The starting design is an antibody Fv directed at an IclR family transcriptional regulator domain-containing protein from Burkholderiales.

Target, possibly a single domain: MQLDRAQVEEAILETRQHGISRTIGQPIPGINAFCAPVFDSAGNLVLGITCMGPEATFDNDWNGRVASPLRACAVEVSRRLGYLEAT

Starting design: VH: QVQLKESGPGLVAPSQSLSITCTVSGLRLGFASVNWVRQPPGKGLEWLGMINQEGGADYNSTLKSRLSISKDNSKSQIFLKMNSLQTIDDARYYCVRDYMGLPSLAYWGQGTLVTVSA VL: QAVVTQESALTTSPGETVTLTCRSSTGAITESHDANWVQEKPDHLFTGLIGAASIRFPGVPARFSGSLIGDKAALTITGAQTEDEAIYFCALLINNEHVFGGGTKLTVL

The two are predicted to dock like this:
């Protein structure tokens, strides 16, 4: 999977807006995906948890049956790694 | 320590506008959304709206025509404006920050009391 | 016009397990409703407890747990303590709005 700078910047923006990022038919035509970030105790982004599937059957709602549990899962993993929002 | 603090006018004359400022400290503003919630005296809670990190806002559909939420990220401040206040708008108003970008009501301010009186 | 319904009041005793419930007029509560539980104590002190139906926020005691049971969201307090006497609100995300229940007054005797 190749991403250009504009695609990365868009994913960061979406994550700041929704807590998760989404792709629709890109970079893989006919495939939709969500990606949720995981942070370690130092605040570093260490993982992205991705769900993907065929465009015709994949629920693209930002608070749908894919996005909601994926976002929650990534938050819980970050908690277990010791990530803290406090500064 | 995470802290949210509301600062408002206390008293507002009927038909006037309400402006409340929420100041957030002790947190990254990364994925954060901030909600506004109110509680009329002796009653339950009502969600007013929210603003995300990028400035996009959503509003309670029954109040939307009277509400505006905005922010100043450089000052870590979120602003609520409500127009055309009447006595039914008497309430304690709270700003509430989400947890790590979840649509959630995790961190609450102390609230500021607003009374609409002639 | 979604209505979120909670028990108006429940009574428990120290050390007992109590479960508060939350239901929606729109149907079964799912993970997409991002159920939240919030505690109100005197003097207008609100504390978030649970988000995304089951995620306990930082600093919330482990005796509080959230779940989806049947068509409802549930807050379970395992081993209730006298300081848990409070009003508990659930909130559901419905059409991108947080809709609160009426609150449950929990008495611990």
């Amino acid at each position: 999977m190749q991403l250009d700078r504009a695609q990365v910047e868009e994913a960061i923006l979406e994550t700041r807006q929704h807590g998760i990022s989404r792709t629709i038919g890109q970079p893989i035509p006919g495939i939709n995906a969500f990606c949720a970030p995981v942070f370690d105790s130092a605040g570093n982004l260490v993982l992205g948890i991705t769900c993907m599937g065929p465009e015709a059957t994949f629920d693209n709602d930002w608070n749908g049956r894919v996005a909601s549990p994926l976002r929650a899962c990534a938050v819980e993993v970050s908690r277990r790694l010791g990530y803290l929002e406090a500064t | 320590q995470v802290q949210l603090k509301e600062s408002g006018p206390g008293l507002v004359a009927p038909s006037q506008s309400l402006s409340i400022t929420c100041t957030v400290s002790g947190l990254r503003l990364g994925f954060a959304s901030v909600n506004w919630v109110r509680q009329p005296p002796g009653k339950g809670l009502e969600w007013l709206g929210m603003i995300n990190q990028e400035g996009g806002a959503d509003y309670n559909s029954t109040l939307k025509s009277r509400l505006s939420i905005s922010k100043d990220n450089s000052k870590s401040q979120i602003f609520l404006k409500m127009n055309s206040l009447q006595t039914i708008d008497d309430a304690r108003y709270y700003c509430v920050r989400d947890y790590m970008g979840l649509p959630s009501l995790a961190y609450w301010g102390q609230g500021t009391l607003v009374t609409v009186s002639a | 016009q979604a209505v979120v319904t909670q028990e108006s009041a429940l009574t428990t005793s120290p050390g007992e397990t109590v479960t508060l419930t939350c239901r929606s007029s729109t149907g079964a509560i799912t993970e997409s409703h991002d159920a939240n539980w919030v505690q109100e104590k005197p003097d207008h002190l609100f504390t978030g407890l649970i988000g995304a139906a089951s995620i306990r926020f930082p600093g919330v005691p482990a005796r509080f747990s959230g779940s989806l049971i049947g068509d409802k969201a549930a807050l379970t307090i395992t081993g209730a303590q006298t300081e848990d006497e409070a009003i508990y609100f659930c909130a559901l995300l419905i059409n991108n709005e947080h809709v609160f229940g009426g609150g449950t007054k929990l008495t611990v005797l």

All structures and binding outcomes here are computed, not measured. Numbering is sequential along each chain rather than by an antibody scheme, and residues without a heavy-chain or light-chain label belong to the target.

CDR-H1 runs along the target's C-terminal tail and sets heavy-chain F31 against T15, R16, P37 and F39. CDR-H2 meets the helix bearing L13, R16 and Q17. CDR-H3 covers R71, A72 and V75 on another helix and reaches E85 in the tail, while the light chain holds the loop from N63 to R65.

Problem 1. Heavy-chain Y107, in CDR-H3, hydrogen bonds to E85. Classify the predicted effect of Y107N on binding as increased, decreased or unchanged.

Solution. Decreased, greatly. The mutant cannot be placed on the target with confidence. Asparagine may be too short to reach E85, or the loop may need the aromatic ring for support.

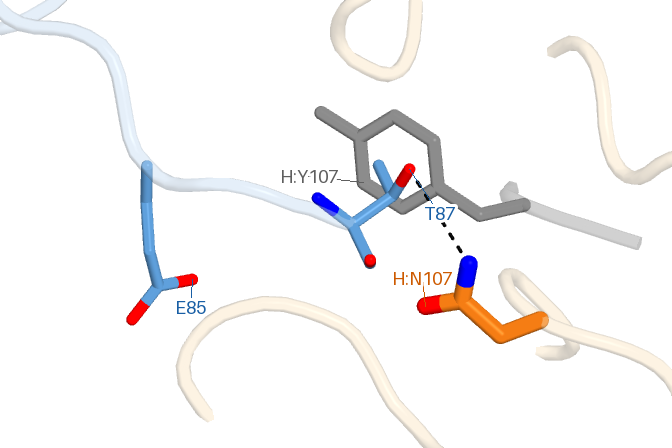
Heavy-chain Y107N near E85 and T87, with the old side chain gray, the new one orange and target residues blue. Throughout, dashed lines are the polar contacts of just the one model drawn; the text counts only contacts that most of the models share.

Problem 2. True or false: relative to the starting design, heavy-chain Y107K, replacing the same partner of E85, is predicted to favor binding.

Solution. False; it is predicted to disfavor binding strongly. Again no reliable pose emerges. A charge complementary to E85 apparently cannot substitute for tyrosine's shape.

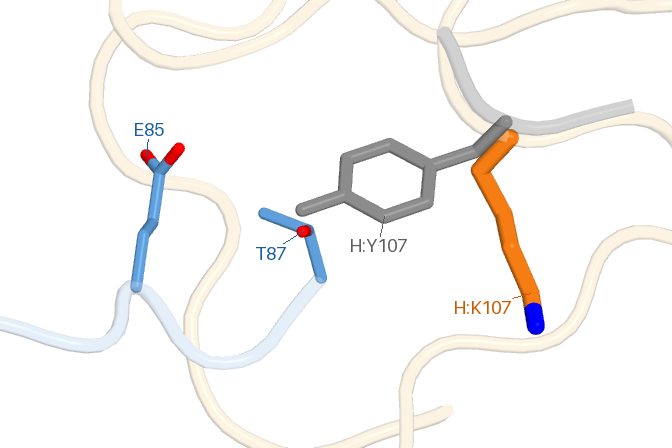
Heavy-chain Y107K near target E85 and T87.

Problem 3. Heavy-chain Q53, in CDR-H2, rests against R16. In predicted binding, is Q53A an improvement or a regression?

Solution. An improvement, and this mutant becomes the working design. Alanine still touches R16, and their backbones now hydrogen bond. The smaller side chain probably lets the loop settle closer.

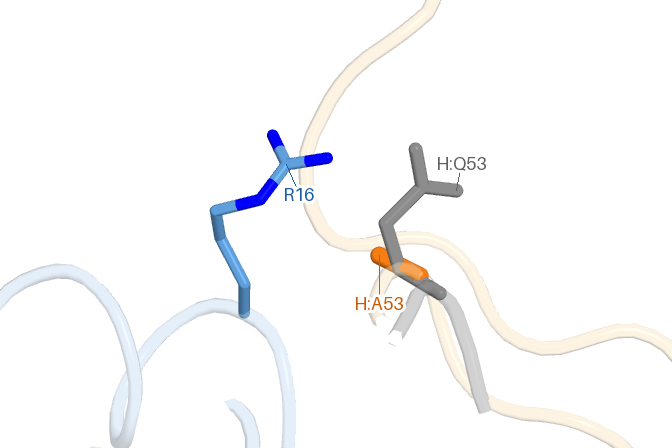
Heavy-chain Q53A beside target R16.

Problem 4. Heavy-chain G30, in CDR-H1, only grazes R16. Classify the predicted effect of G30I on binding as increased, decreased or unchanged.

Solution. Decreased, greatly. Isoleucine finds no stable partner, and heavy-chain V2, G26 and R28 lose their respective contacts with A86, T87 and Y83. In this version of the loop, the added bulk seems to disturb the hold on the tail.

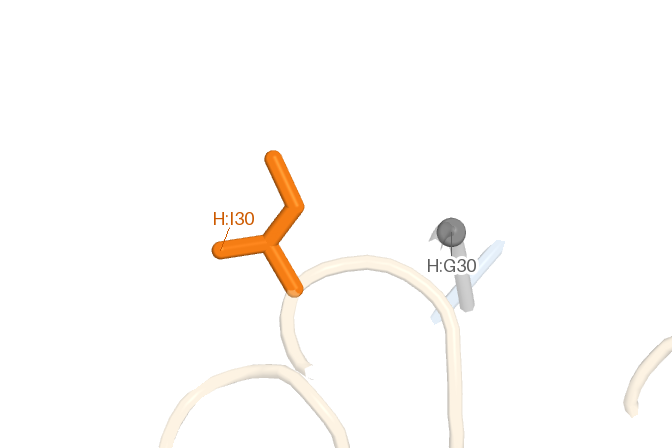
Heavy-chain G30I, with the old binder laid onto the new pose and no target residue near enough to draw.

Problem 5. Heavy-chain L29, also in CDR-H1, has no lasting contact with the target. True or false: relative to the working design, L29S is predicted to favor binding.

Solution. True, and the mutation is kept. Serine has no lasting contact either, but heavy-chain N52 gains a hydrogen bond to the Q17 backbone. The benefit is presumably indirect, through loop shape.

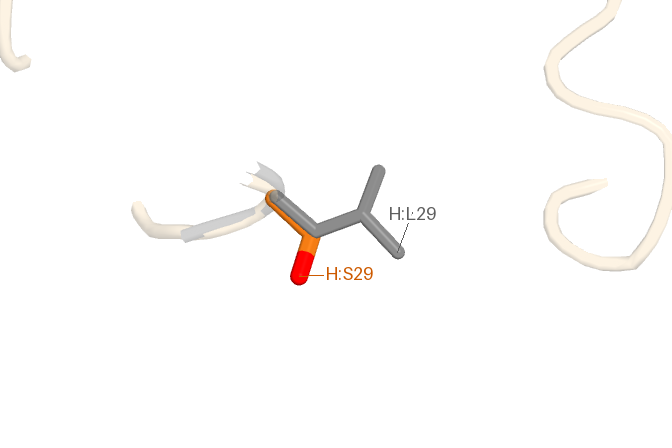
Heavy-chain L29S, with no target residue near enough to draw.

Problem 6. Heavy-chain E54 (CDR-H2) lies against L13, R16 and Q17 and forms a salt bridge with R16. Light-chain S32 (CDR-L1) hydrogen bonds to the G64 and R65 backbones, light-chain N96 (CDR-L3) bonds to N63, and light-chain A53 (CDR-L2) has no regular partner. In predicted binding, is heavy-chain E54D with light-chain S32G, A53T and N96D an improvement or a regression?

Solution. A regression. Heavy-chain D54 hydrogen bonds to Q17 but gives up L13 and the salt bridge. In the light chain, G32 loses serine's bonds, T53 stays disengaged, D96 still bonds to N63, and D34 gains a bond to S68. Heavy-chain G30 and Y99 lose contacts with R16 and E85, respectively. Shortened side chains may be responsible, but no mutation is isolated.

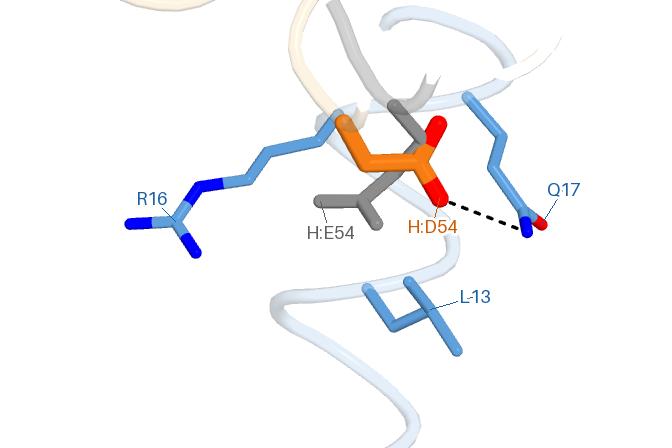
Heavy-chain E54D with target L13, R16 and Q17.

Problem 7. Heavy-chain R28, in CDR-H1, lies along Y83, E85 and T87 and hydrogen bonds to the L84 and E85 backbones. Classify the predicted effect of R28F on binding as increased, decreased or unchanged.

Solution. Decreased, greatly. Phenylalanine merely brushes E85, heavy-chain L27 and Y107 lose their E85 contacts, and the heavy-chain N52 bond to Q17 disappears. A rigid ring with no hydrogen-bond donor seems poorly suited to this stretch of tail.

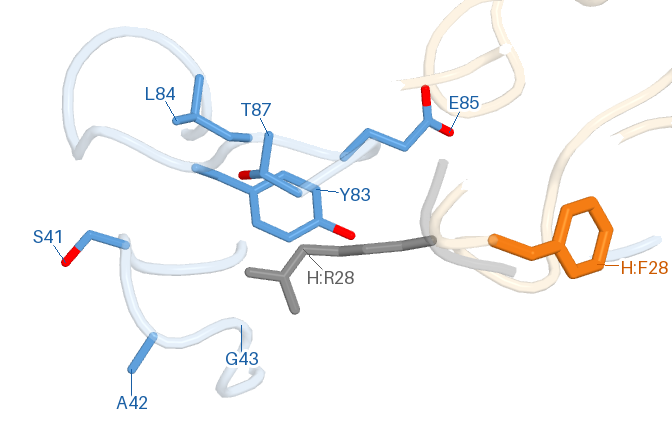
Heavy-chain R28F with target S41 to G43, Y83 to E85, and T87.

Problem 8. Light-chain I55, in CDR-L2, touches A72 and V75. True or false: relative to the working design, I55L is predicted to favor binding.

Solution. False; predicted binding is about the same, so isoleucine stays. Leucine loses A72 but keeps V75, which may be hydrophobic contact enough.

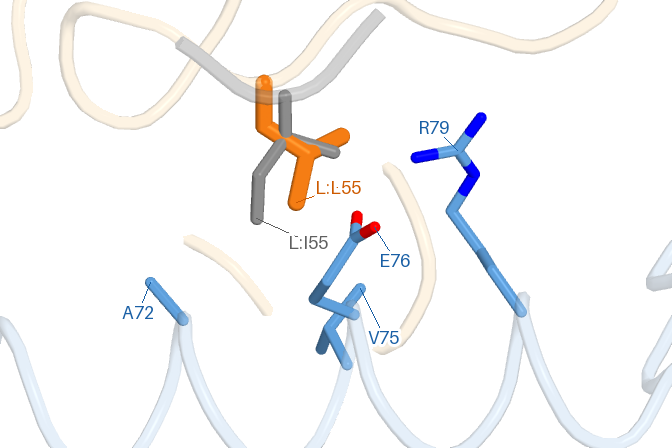
Light-chain I55L with target A72, V75, E76 and R79.

Problem 9. Heavy-chain F31, in CDR-H1, now sits against T15, R16 and F39. In predicted binding, is F31W an improvement or a regression?

Solution. Neither; it performs on par and is not adopted. Tryptophan keeps those partners and also reaches I12. The patch appears to accept a larger ring without rewarding it.

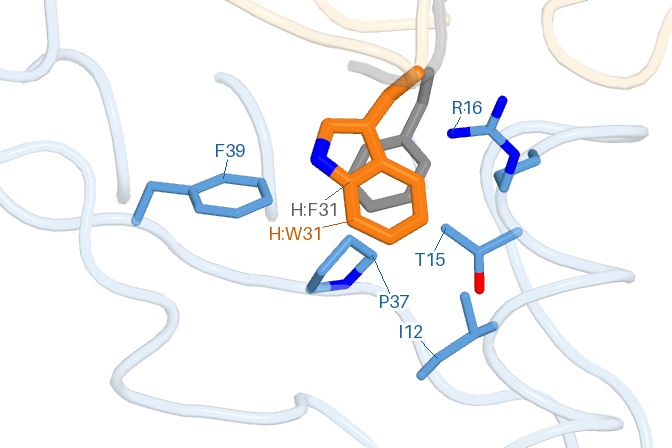
Heavy-chain F31W with target I12, T15, R16, P37 and F39.

Problem 10. Heavy-chain R28 still holds the tail through packing and bonds to its backbone. Classify the predicted effect of R28K on binding as increased, decreased or unchanged.

Solution. Essentially unchanged, so arginine stays. Lysine reproduces the tail contacts, although heavy-chain N52 loses its bond to Q17. Given the phenylalanine result, a long, flexible, positive side chain seems to be what matters.

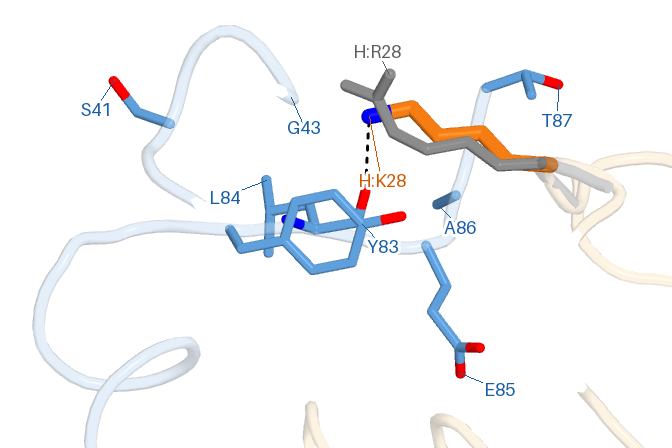
Heavy-chain R28K with target S41, G43 and Y83 to T87.

Problem 11. In the heavy chain, R28 holds the tail, N52 (CDR-H2) bonds to Q17, R97 (CDR-H3) forms a salt bridge with E85, and Y99 (CDR-H3) touches V75 and E85. True or false: heavy-chain R28H, N52T, R97Y and Y99K together are predicted to favor binding.

Solution. False; they are predicted to disfavor it strongly. No trustworthy pose is found. Changing several partners of E85 at once may undo the tail's anchorage, but no single mutation can be blamed.

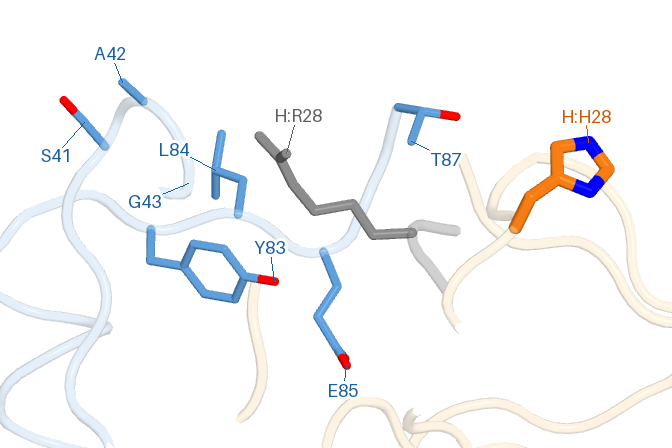
Heavy-chain R28H, with the mutant laid onto the earlier pose, near target S41 to G43, Y83 to E85, and T87.

Problem 12. Heavy-chain R97G alone replaces the CDR-H3 arginine paired with E85. In predicted binding, is it an improvement or a regression?

Solution. Neither; it performs on par and is not kept. Glycine makes no stable contact, and heavy-chain N52 and A53 lose hydrogen bonds to Q17 and R16, respectively. Heavy-chain Y107 now leans against E85, perhaps compensating. The salt bridge appears dispensable.

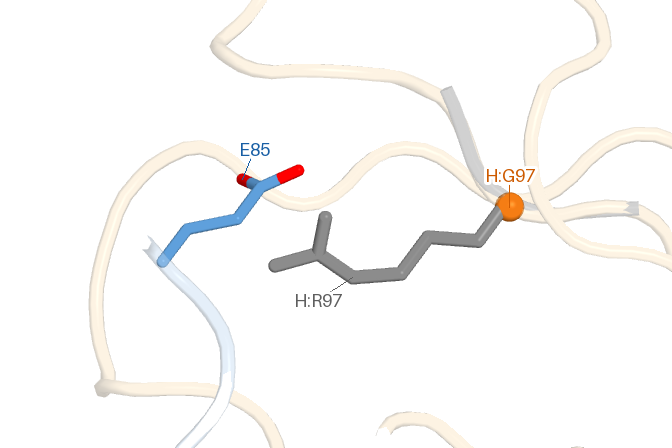
Heavy-chain R97G near target E85.

Problem 13. Heavy-chain F31E puts a carboxylate in place of the ring touching T15, R16 and F39. Classify its predicted effect on binding as increased, decreased or unchanged.

Solution. Decreased. Glutamate forms a salt bridge with R16 but loses the packing. Heavy-chain N52 and A53 and light-chain S32 lose hydrogen bonds, and light-chain R56 approaches the similarly charged R79. The new ion pair seemingly cannot repay the loss of aromatic contact.

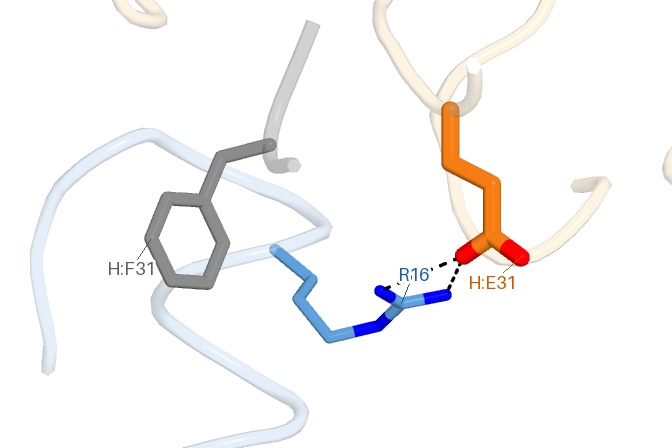
Heavy-chain F31E near target R16, with the old binder laid onto the new pose.

Problem 14. Heavy-chain A53 nestles against R16 and hydrogen bonds to it through the backbone. True or false: relative to the working design, A53R is predicted to favor binding.

Solution. False; it is predicted to disfavor binding. Arginine brings positive charge near R16, and the alanine's contacts vanish, as do hydrogen bonds from heavy-chain G30 and N52. Repulsion and bulk probably both contribute.

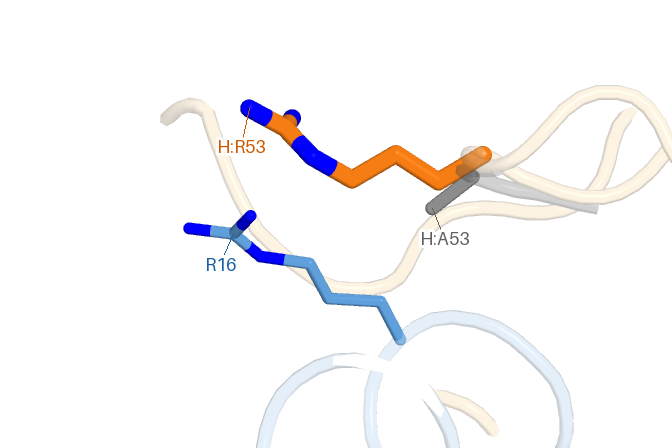
Heavy-chain A53R beside target R16.

Problem 15. In CDR-H1, heavy-chain L27 touches E85, heavy-chain G30 bonds to R16 through its backbone, and heavy-chain S33 has no regular partner. Heavy-chain D98, in CDR-H3, grazes E85. In predicted binding, is the combination of L27F, G30I, S33A and D98I an improvement or a regression?

Solution. An improvement, and all four mutations are kept. Heavy-chain I30 retains the R16 bond and reaches F39. Heavy-chain F27 and I98 only skim the tail, and heavy-chain A33 stays disengaged. Elsewhere in the heavy chain, S29 gains a backbone bond to R16 and M100 reaches S78, while F31 leaves R16 and both N52 and A53 lose hydrogen bonds. Light-chain R56 moves near R79, a like charge.

Heavy-chain G30I fared badly alone, so its effect seems to depend on its surroundings, which now also include heavy-chain L29S. Covering F39 may help, but the credit cannot be divided.

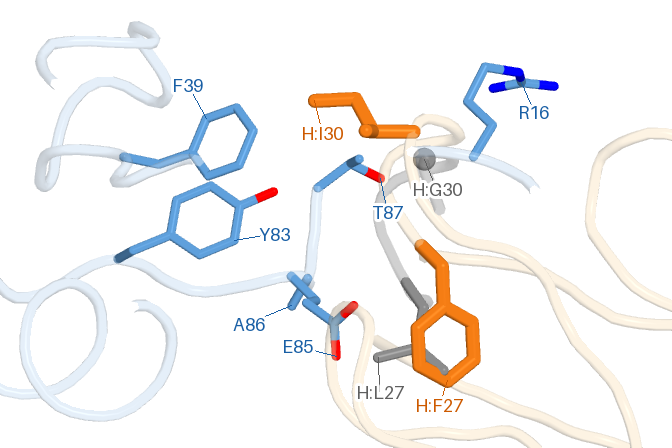
Heavy-chain G30I and L27F with target R16, F39, Y83 and E85 to T87.

This mutant is the best design overall, with a confidently modelled interface and far better predicted binding than the start. It carries heavy-chain L27F, L29S, G30I, S33A, Q53A and D98I, with the light chain unchanged.

Final design: VH: QVQLKESGPGLVAPSQSLSITCTVSGFRSIFAAVNWVRQPPGKGLEWLGMINAEGGADYNSTLKSRLSISKDNSKSQIFLKMNSLQTIDDARYYCVRIYMGLPSLAYWGQGTLVTVSA VL: QAVVTQESALTTSPGETVTLTCRSSTGAITESHDANWVQEKPDHLFTGLIGAASIRFPGVPARFSGSLIGDKAALTITGAQTEDEAIYFCALLINNEHVFGGGTKLTVL

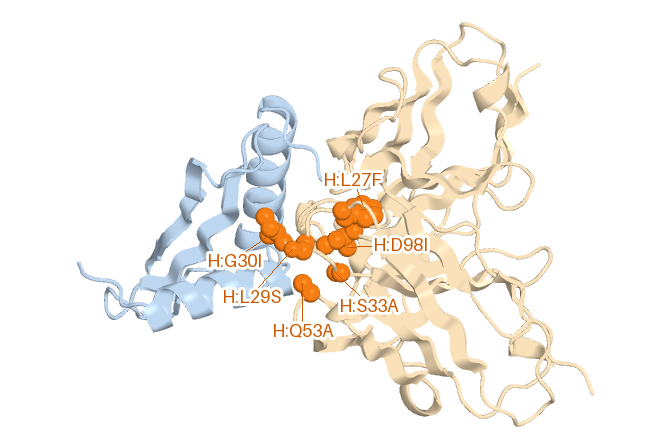
The final complex, with the target pale blue, the binder pale orange and side chains that differ from the start as orange spheres.

The predictions favor a binder that holds both the target's tail and the patch around R16 and F39. For the tail, they favor tyrosine at heavy-chain 107 and arginine or lysine at heavy-chain 28, while the heavy-chain R97 salt bridge looks optional. For the patch, they favor an aromatic ring at heavy-chain 31 and a small residue at heavy-chain 53, with serine at heavy-chain 29 apparently helping indirectly. Support for heavy-chain I30, heavy-chain E54 and light-chain S32 comes only from combined mutations. Heavy-chain Y99, M100, L102 and P103 give largely hydrophobic cover to the V75 helix, though none was tested alone, and light-chain 55 accepts isoleucine or leucine.

In the heavy chain, the predictions argue against asparagine or lysine at 107, phenylalanine at 28, glutamate at 31, arginine at 53, and isoleucine at 30 in an otherwise unaltered CDR-H1.